A helical surface that mixes oily methionines and leucines with charged and polar side chains poses a problem of matching: a binder must cover the greasy patches without burying a charge that has no partner. The target here is protein FAM136A from Digenea, and the binder is a 75-residue minibinder with two helices.

Target: MDLDHSMERKINEMQETYMQKMQNELTKLDREFLRKMQAAYFRCGVKCCEDSESSVSDVQSCIERCEVPLTQAHNLMQSEMSSFQSRINQCSVECADRARDRMVQDPTEEQIQTAKRQVLDCAKNCVETQLTTGLPALVSRLTHQLKKLKSDQLKLAP

Starting binder: MSSSSSSSSSSRRRLERLDEAIQAFQDIPVLNHEEPDVMADMQFAGGDPDRVEELEERLAEIKKKKKAALKKALS

The predicted pose of the binder on its target:
């Protein structure tokens, strides 16, 4: 296996940037929406348990209803993150397809190494472009949807 | 005179290595998605040292797989 320290550094920096930006946005959504919705779920569940007239089955049904807005929020986040990942993967596949289409029939080792570097640079740009445009769009969509779920959750409180 | 079949065999193997490198690199975004999920679970595992240890082991394995995928892609 051949290690290129310059290319390895570039890919490690891309991975670190991707993880840092994703974590920052997840932390913001957690603070603004998910953590507060989690707390509301717990408060709702406490009220279910405090009703001394409810059967065990009634308490369980009550708790399950309390959880619905939080479950919907988690599903929305999973769906948006899956779509975001899929767009990066599609862009990376296009990088590979172009390199294969341009490859000569009997390539030298130098031509293979050049193609590998070109694919990795192109895929790096895919990630960076999606972080610049796709991630803010994802956050905007999630923010609108989570605001509605949080508002609906608060309306359930008497 | 050099054999054309020997040249074709070397070119075939070089193209196979390119395809393998591309595949290894494309595994990295999948592993990047799993890492935040594990880190989020760790936020709710406080107070249970066995669960924290399990999640730390899983995170270390994901990072090891990413390192191996990068080495294969650059080979």
């Amino acid at each position: 296996m051949d290690l290129d320290h310059s290319m390895e550094r570039k890919i490690n920096e891309m991975q670190e940037t991707y993880m840092q930006k994703m974590q920052n946005e997840l932390t913001k959504l957690d603070r603004e929406f998910l953590r507060k919705m989690q707390a509301a779920y717990f408060r709702c569940g406490v009220k279910c348990c405090e009703d001394s007239e409810s059967s065990v089955s009634d308490v369980q049904s009550c708790i399950e209803r309390c959880e619905v807005p939080l479950t919907q929020a988690h599903n929305l986040m999973q769906s948006e993150m899956s779509s975001f990942q899929s767009r990066i993967n599609q862009c990376s596949v296009e990088c590979a397809d172009r390199a294969r289409d341009r490859m000569v029939q009997d390539p030298t080792e130098e031509q293979i190494q050049t193609a590998k570097r070109q694919v990795l640079d192109c895929a790096k740009n895919c990630v960076e472009t999606q972080l610049t445009t796709g991630l803010p769009a994802l956050v905007s969509r999630l923010t609108h949807q989570l605001k509605k779920l949080k508002s609906d959750q608060l309306k359930l409180a008497p | 005179m050099s054999s054309s079949s020997s040249s074709s065999s070397s070119s075939r193997r070089r193209l196979e290595r390119l395809d393998e490198a591309i595949q290894a690199f494309q595994d990295i975004p999948v592993l990047n998605h799993e890492e935040p999920d594990v880190m989020a679970d760790m936020q709710f595992a406080g107070g249970d040292p066995d669960r924290v240890e399990e999640l730390e082991e899983r995170l270390a394995e994901i990072k090891k797989k990413k390192k191996a995928a990068l080495k294969k892609a650059l080979s």

All structures and outcomes here are computed, so every statement about binding is a prediction and not a measurement. Each candidate is built on the running best and compared with it, and its substitutions carry forward only if it ranks better.

The first candidate, N32D, puts a charge on binder Asn32, in the first helix, which has no steady target contact. It ranks about the same. The aspartate only grazes target Gln85 and Asn89, probably too lightly to matter.

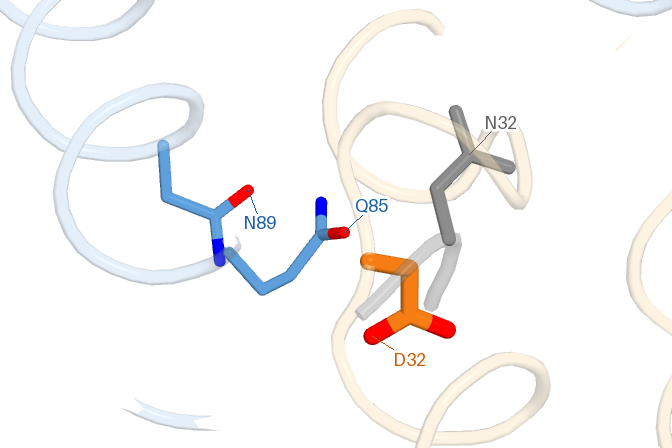
N32D near target Gln85 and Asn89, with the old binder laid onto the new pose; old side chains are gray, new ones orange and target residues blue. Dashes in these pictures mark polar contacts in a single prediction; some don't hold up in repeat predictions, and the text doesn't count them.

D19Y/Q26W replaces binder Asp19, which forms a salt bridge with target Arg100, and binder Gln26, which brushes target Ser92, Val93 and Ala96. The pair ranks far worse, and its placement on the target is uncertain. Large rings may crowd this stretch, though neither can be blamed alone.

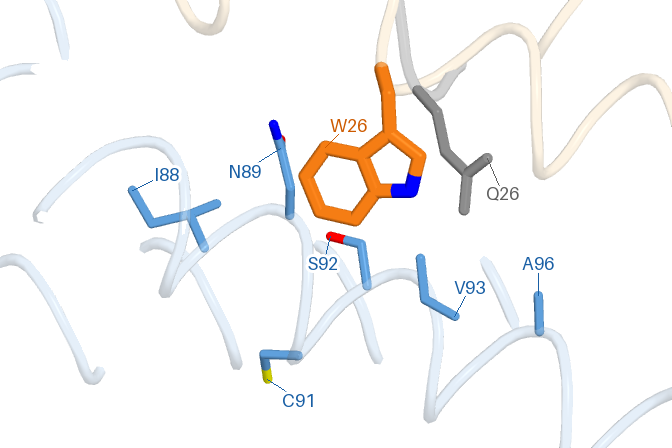
Q26W laid onto the earlier design's pose, near target Ser92, Val93 and Ala96.

D19S/L74I changes the same aspartate along with second-helix Leu74, which rests on target Met7 and Glu8. The ranking holds level. Serine finds no steady partner, while isoleucine meets target Asp4 and Glu8. The salt bridge appears dispensable, at least in this pairing.

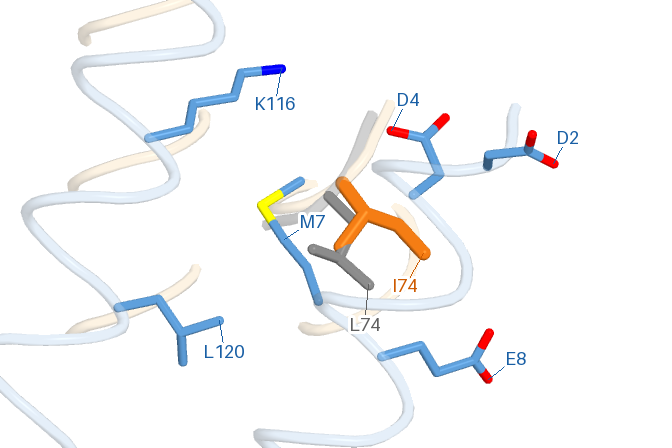
L74I with target Asp4, Met7 and Glu8.

In E35D/L70Y, binder Glu35 starts against target Met19, and binder Leu70 against target Glu8 and Ile11. This candidate ranks worse. No reliable binding arrangement emerges, so contacts cannot show whether the shorter acid or the bulkier ring is responsible.

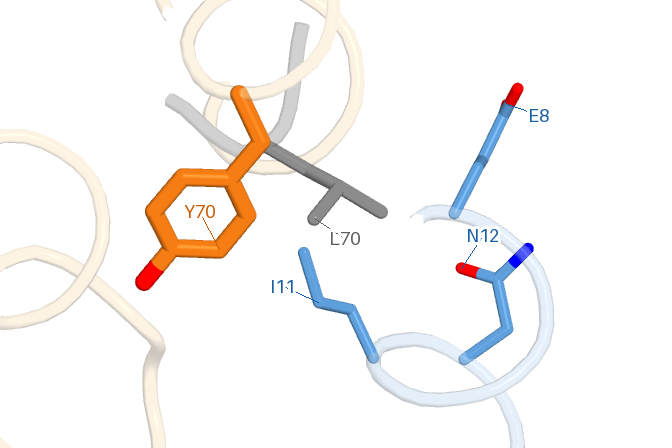
L70Y with target Glu8, Ile11 and Asn12.

R14K alters binder Arg14, which hydrogen-bonds to the backbone of target Pro107 and lies against Thr108, Glu109 and Ile112. It ranks better and becomes the running best. Lysine retains only the Ile112 contact, while binder Leu18 gains target Met103 and binder Phe25 gains target Lys116. The slimmer cation may let the helix settle, but those gains also appear with D19S/L74I, so the contacts do not fully explain the result.

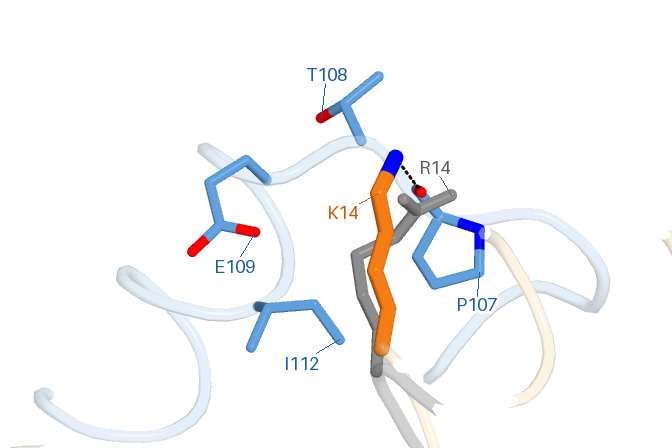
R14K with target Pro107, Thr108, Glu109 and Ile112.

D19Q/M39I neutralizes the binder's partner for Arg100 and replaces binder Met39, which lies across target Met19, Met22, Gln23 and Leu26. It ranks far worse, with no dependable model of how it docks.

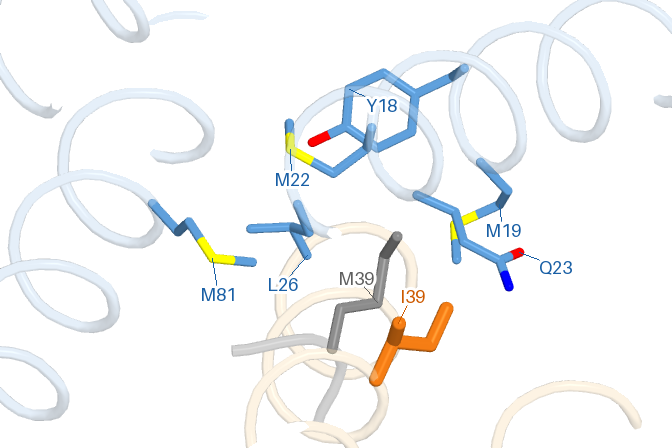
M39I, from the paired candidate, with target Met19, Met22, Gln23 and Leu26.

M39I alone tests that same methionine and its patch. It too ranks far worse, so this substitution could account for the previous drop. Isoleucine misses target Gln23, and nearby, binder Asp41 loses its hydrogen bond to target His74 and binder Phe44 leaves target Leu70 and Ala73. A side chain that branches close to the backbone probably lacks the reach or shape needed here.

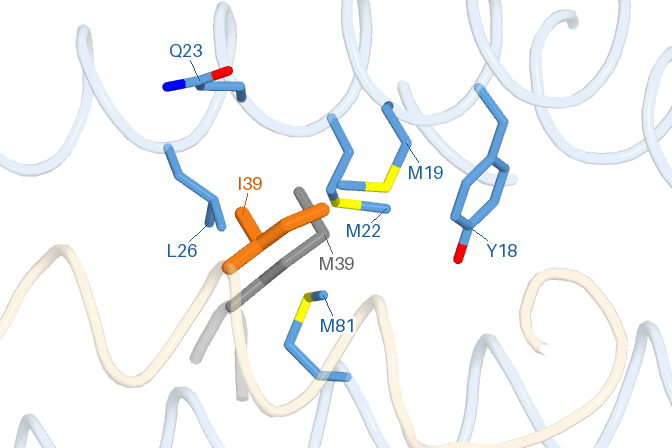
M39I alone, with target Met19, Met22, Gln23 and Leu26.

M39F/K66L tries a ring at that position and also replaces binder Lys66, which touches target Gln15 from the second helix. The ranking is essentially unchanged. Phenylalanine keeps all of methionine's partners, and leucine still meets Gln15. This fits the idea that position 39 needs hydrophobic reach more than methionine itself.

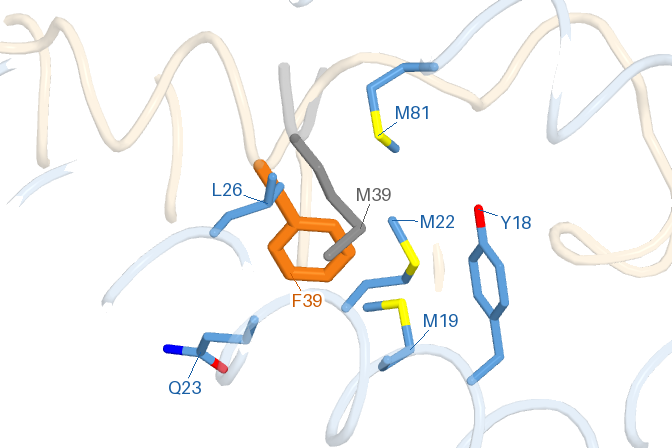
M39F with target Met19, Met22, Gln23 and Leu26.

Q43R/F44Y changes binder Gln43, beside target Leu26, and binder Phe44, nestled among target Leu34, Leu70, Ala73, His74 and Met77. The result ranks far worse. Arginine lies against target Asp30, and tyrosine hydrogen-bonds to it, keeping only Leu34 of the ring's former partners. The hydroxyl may draw the ring out of a largely oily pocket, although arginine could share the blame.

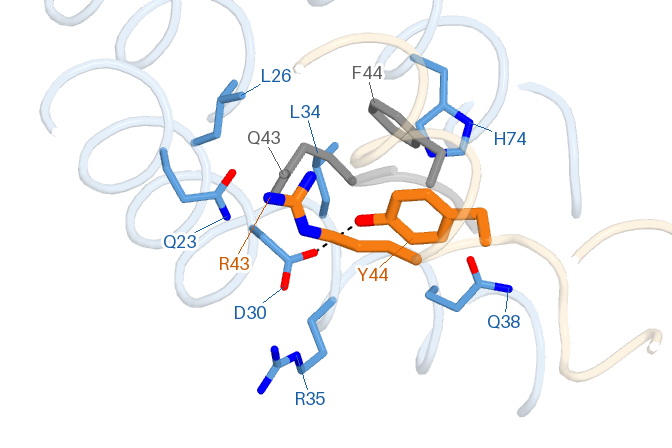
Q43R/F44Y with target Leu26, Asp30, Leu34 and His74.

F25L/P36I replaces binder Phe25, on target Lys116, Val119 and Leu120, and binder Pro36, on target Met81 and Gln85. It ranks far better, and both substitutions join the running best. The binder shifts: leucine keeps the ring's partners and adds target Met7 and Ile11, while isoleucine meets target Tyr18, Met19, Met22 and Met81. Both plausibly fit their hydrophobic patches more closely, and removing proline may also ease the helix. Their shares cannot be separated.

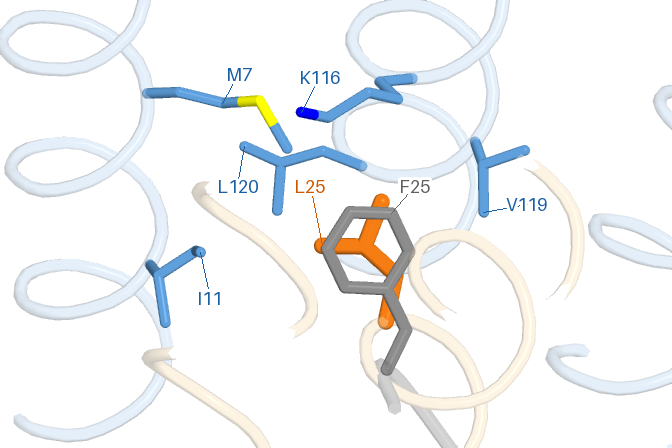
F25L with target Met7, Ile11, Lys116, Val119 and Leu120.

E35Y/I36D alters binder Glu35, still on target Met19, and the new Ile36 in its methionine-rich patch. This one ranks worse. Tyrosine stays on Met19, while aspartate hydrogen-bonds to target Tyr18 and remains beside Met22 and Met81. That bond may not repay placing a charge among oily groups, though the tyrosine's effect is not isolated.

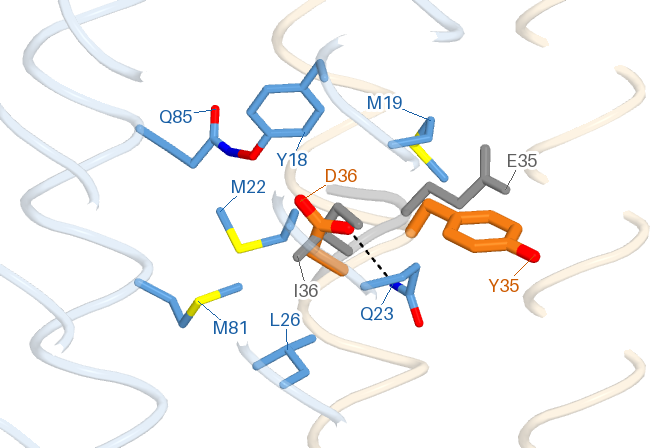
E35Y/I36D with target Tyr18, Met19, Met22 and Met81.

H33K replaces binder His33, which hydrogen-bonds to target Tyr18, Gln85 and the Met81 backbone. The ranking hardly moves. Lysine gives up those bonds and lies along target Ser82 and Gln85. New hydrogen bonds elsewhere may compensate, or the old ones may be worth little more than bonds to water.

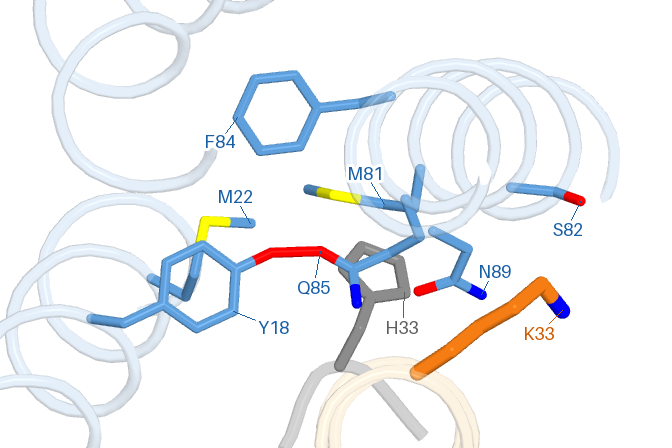
H33K with target Tyr18, Met81, Ser82 and Gln85.

K14G/D41R removes binder Lys14, now bonded to the target Pro107 backbone and touching Ile112, and reverses the charge of binder Asp41, which bonds to target His74. The candidate ranks worse. Glycine scarcely reaches Ile112, and arginine only skims target Gln78. Either lost contact could matter, as could glycine's tendency to loosen helices.

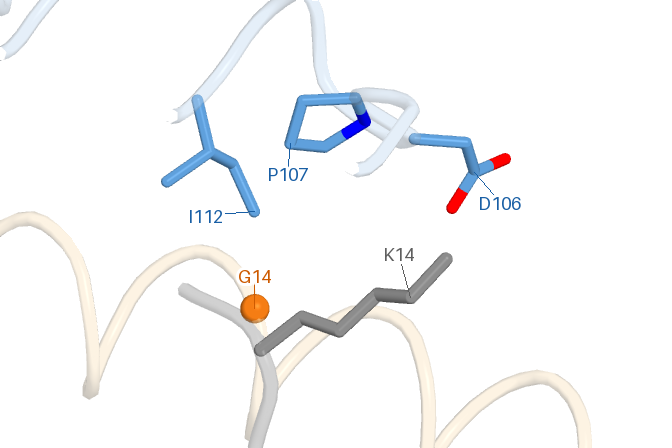
K14G with target Asp106, Pro107 and Ile112.

Q26M swaps the amide of binder Gln26, now resting on target Ser92, Val93 and Ala96, for a thioether. It ranks about level. Methionine keeps Ser92 and Ala96, suggesting that a slender side chain serves here whether polar or not.

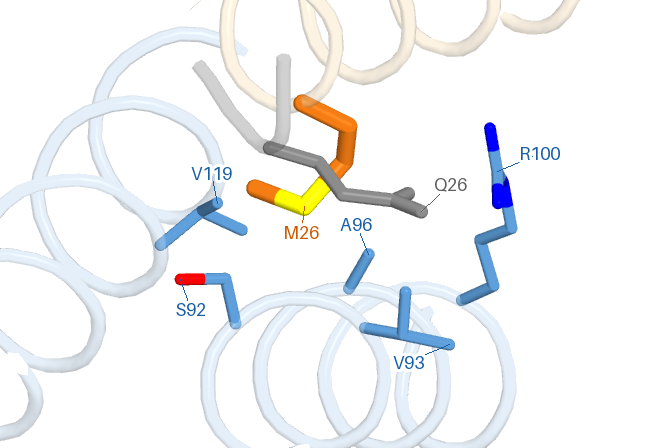
Q26M with target Ser92, Val93 and Ala96.

A73V enlarges second-helix Ala73, whose backbone hydrogen-bonds to target Lys116. It ranks better and is carried forward. Valine preserves that bond and reaches target Ile11, so its extra methyl groups probably cover hydrophobic surface that alanine cannot.

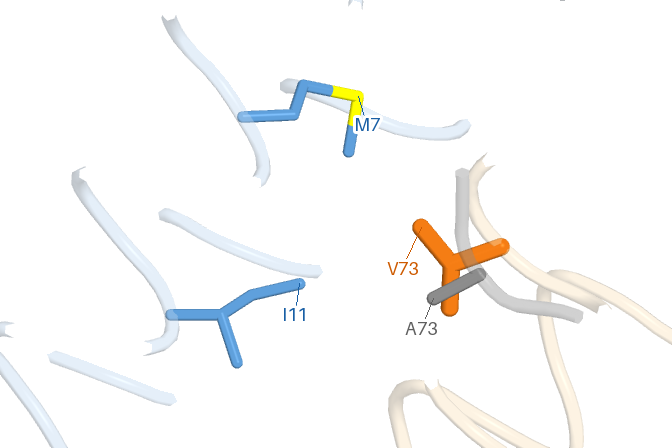
A73V with target Met7 and Ile11.

Q43A trims binder Gln43, which now bonds to the target Leu26 backbone and lies against Leu26, Asp30 and Leu34. The ranking stays about the same. Alanine makes only glancing contact with target Asp30, Leu34 and Gln38, so glutamine seems to contribute little. This hints that the earlier Q43R/F44Y drop is not due simply to losing it.

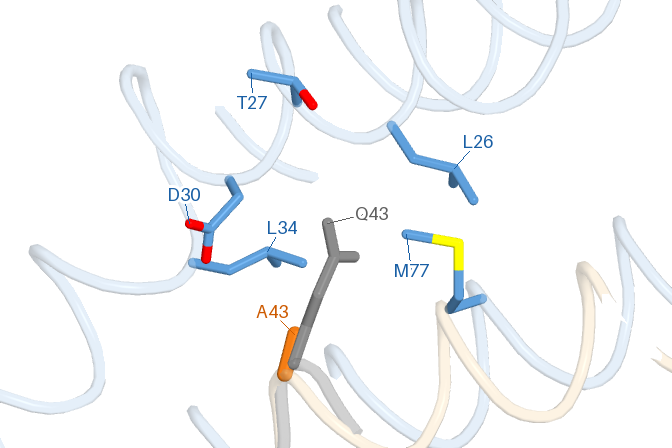
Q43A with target Leu26, Asp30 and Leu34.

The best design overall carries R14K/F25L/P36I/A73V. It ranks far better than the start, and its interface is predicted with confidence.

Final binder: MSSSSSSSSSSRRKLERLDEAIQALQDIPVLNHEEIDVMADMQFAGGDPDRVEELEERLAEIKKKKKAALKKVLS

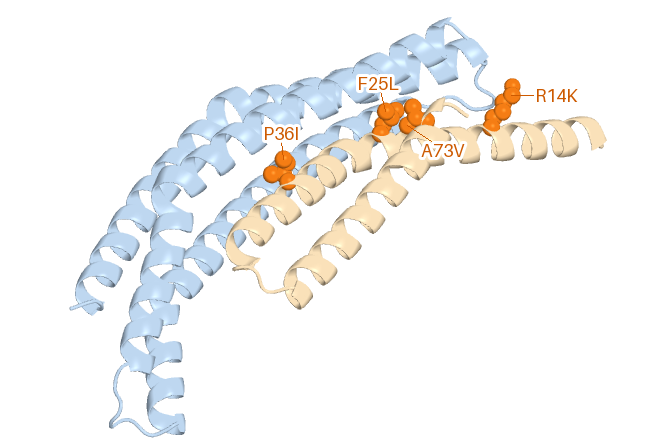
The final complex, with the target pale blue, the binder pale orange and the side chains that differ from the start as orange spheres.

For this target, the predictions favor well-fitted hydrophobic side chains along the binder's first helix. Leu25, against target Met7, Val119 and Leu120, is favored together with Ile36, against target Tyr18 and the neighboring methionines. Position 39 suits methionine or phenylalanine, and Phe44 occupies the pocket around target Leu34 and Met77. From the second helix, Leu70 and Val73 cover target Ile11. Among polar residues, the models prefer lysine to arginine at binder position 14, where it finally pairs with target Asp106, and they retain Asp41 opposite target His74. Binder positions 32, 33 and 43 tolerate some change.

The clearest thing to avoid is isoleucine at binder position 39. On evidence from paired substitutions only, the predictions also disfavor aspartate at 36, tyrosine at 44 or 70, large rings at 19 and 26, and glycine at 14 with arginine at 41.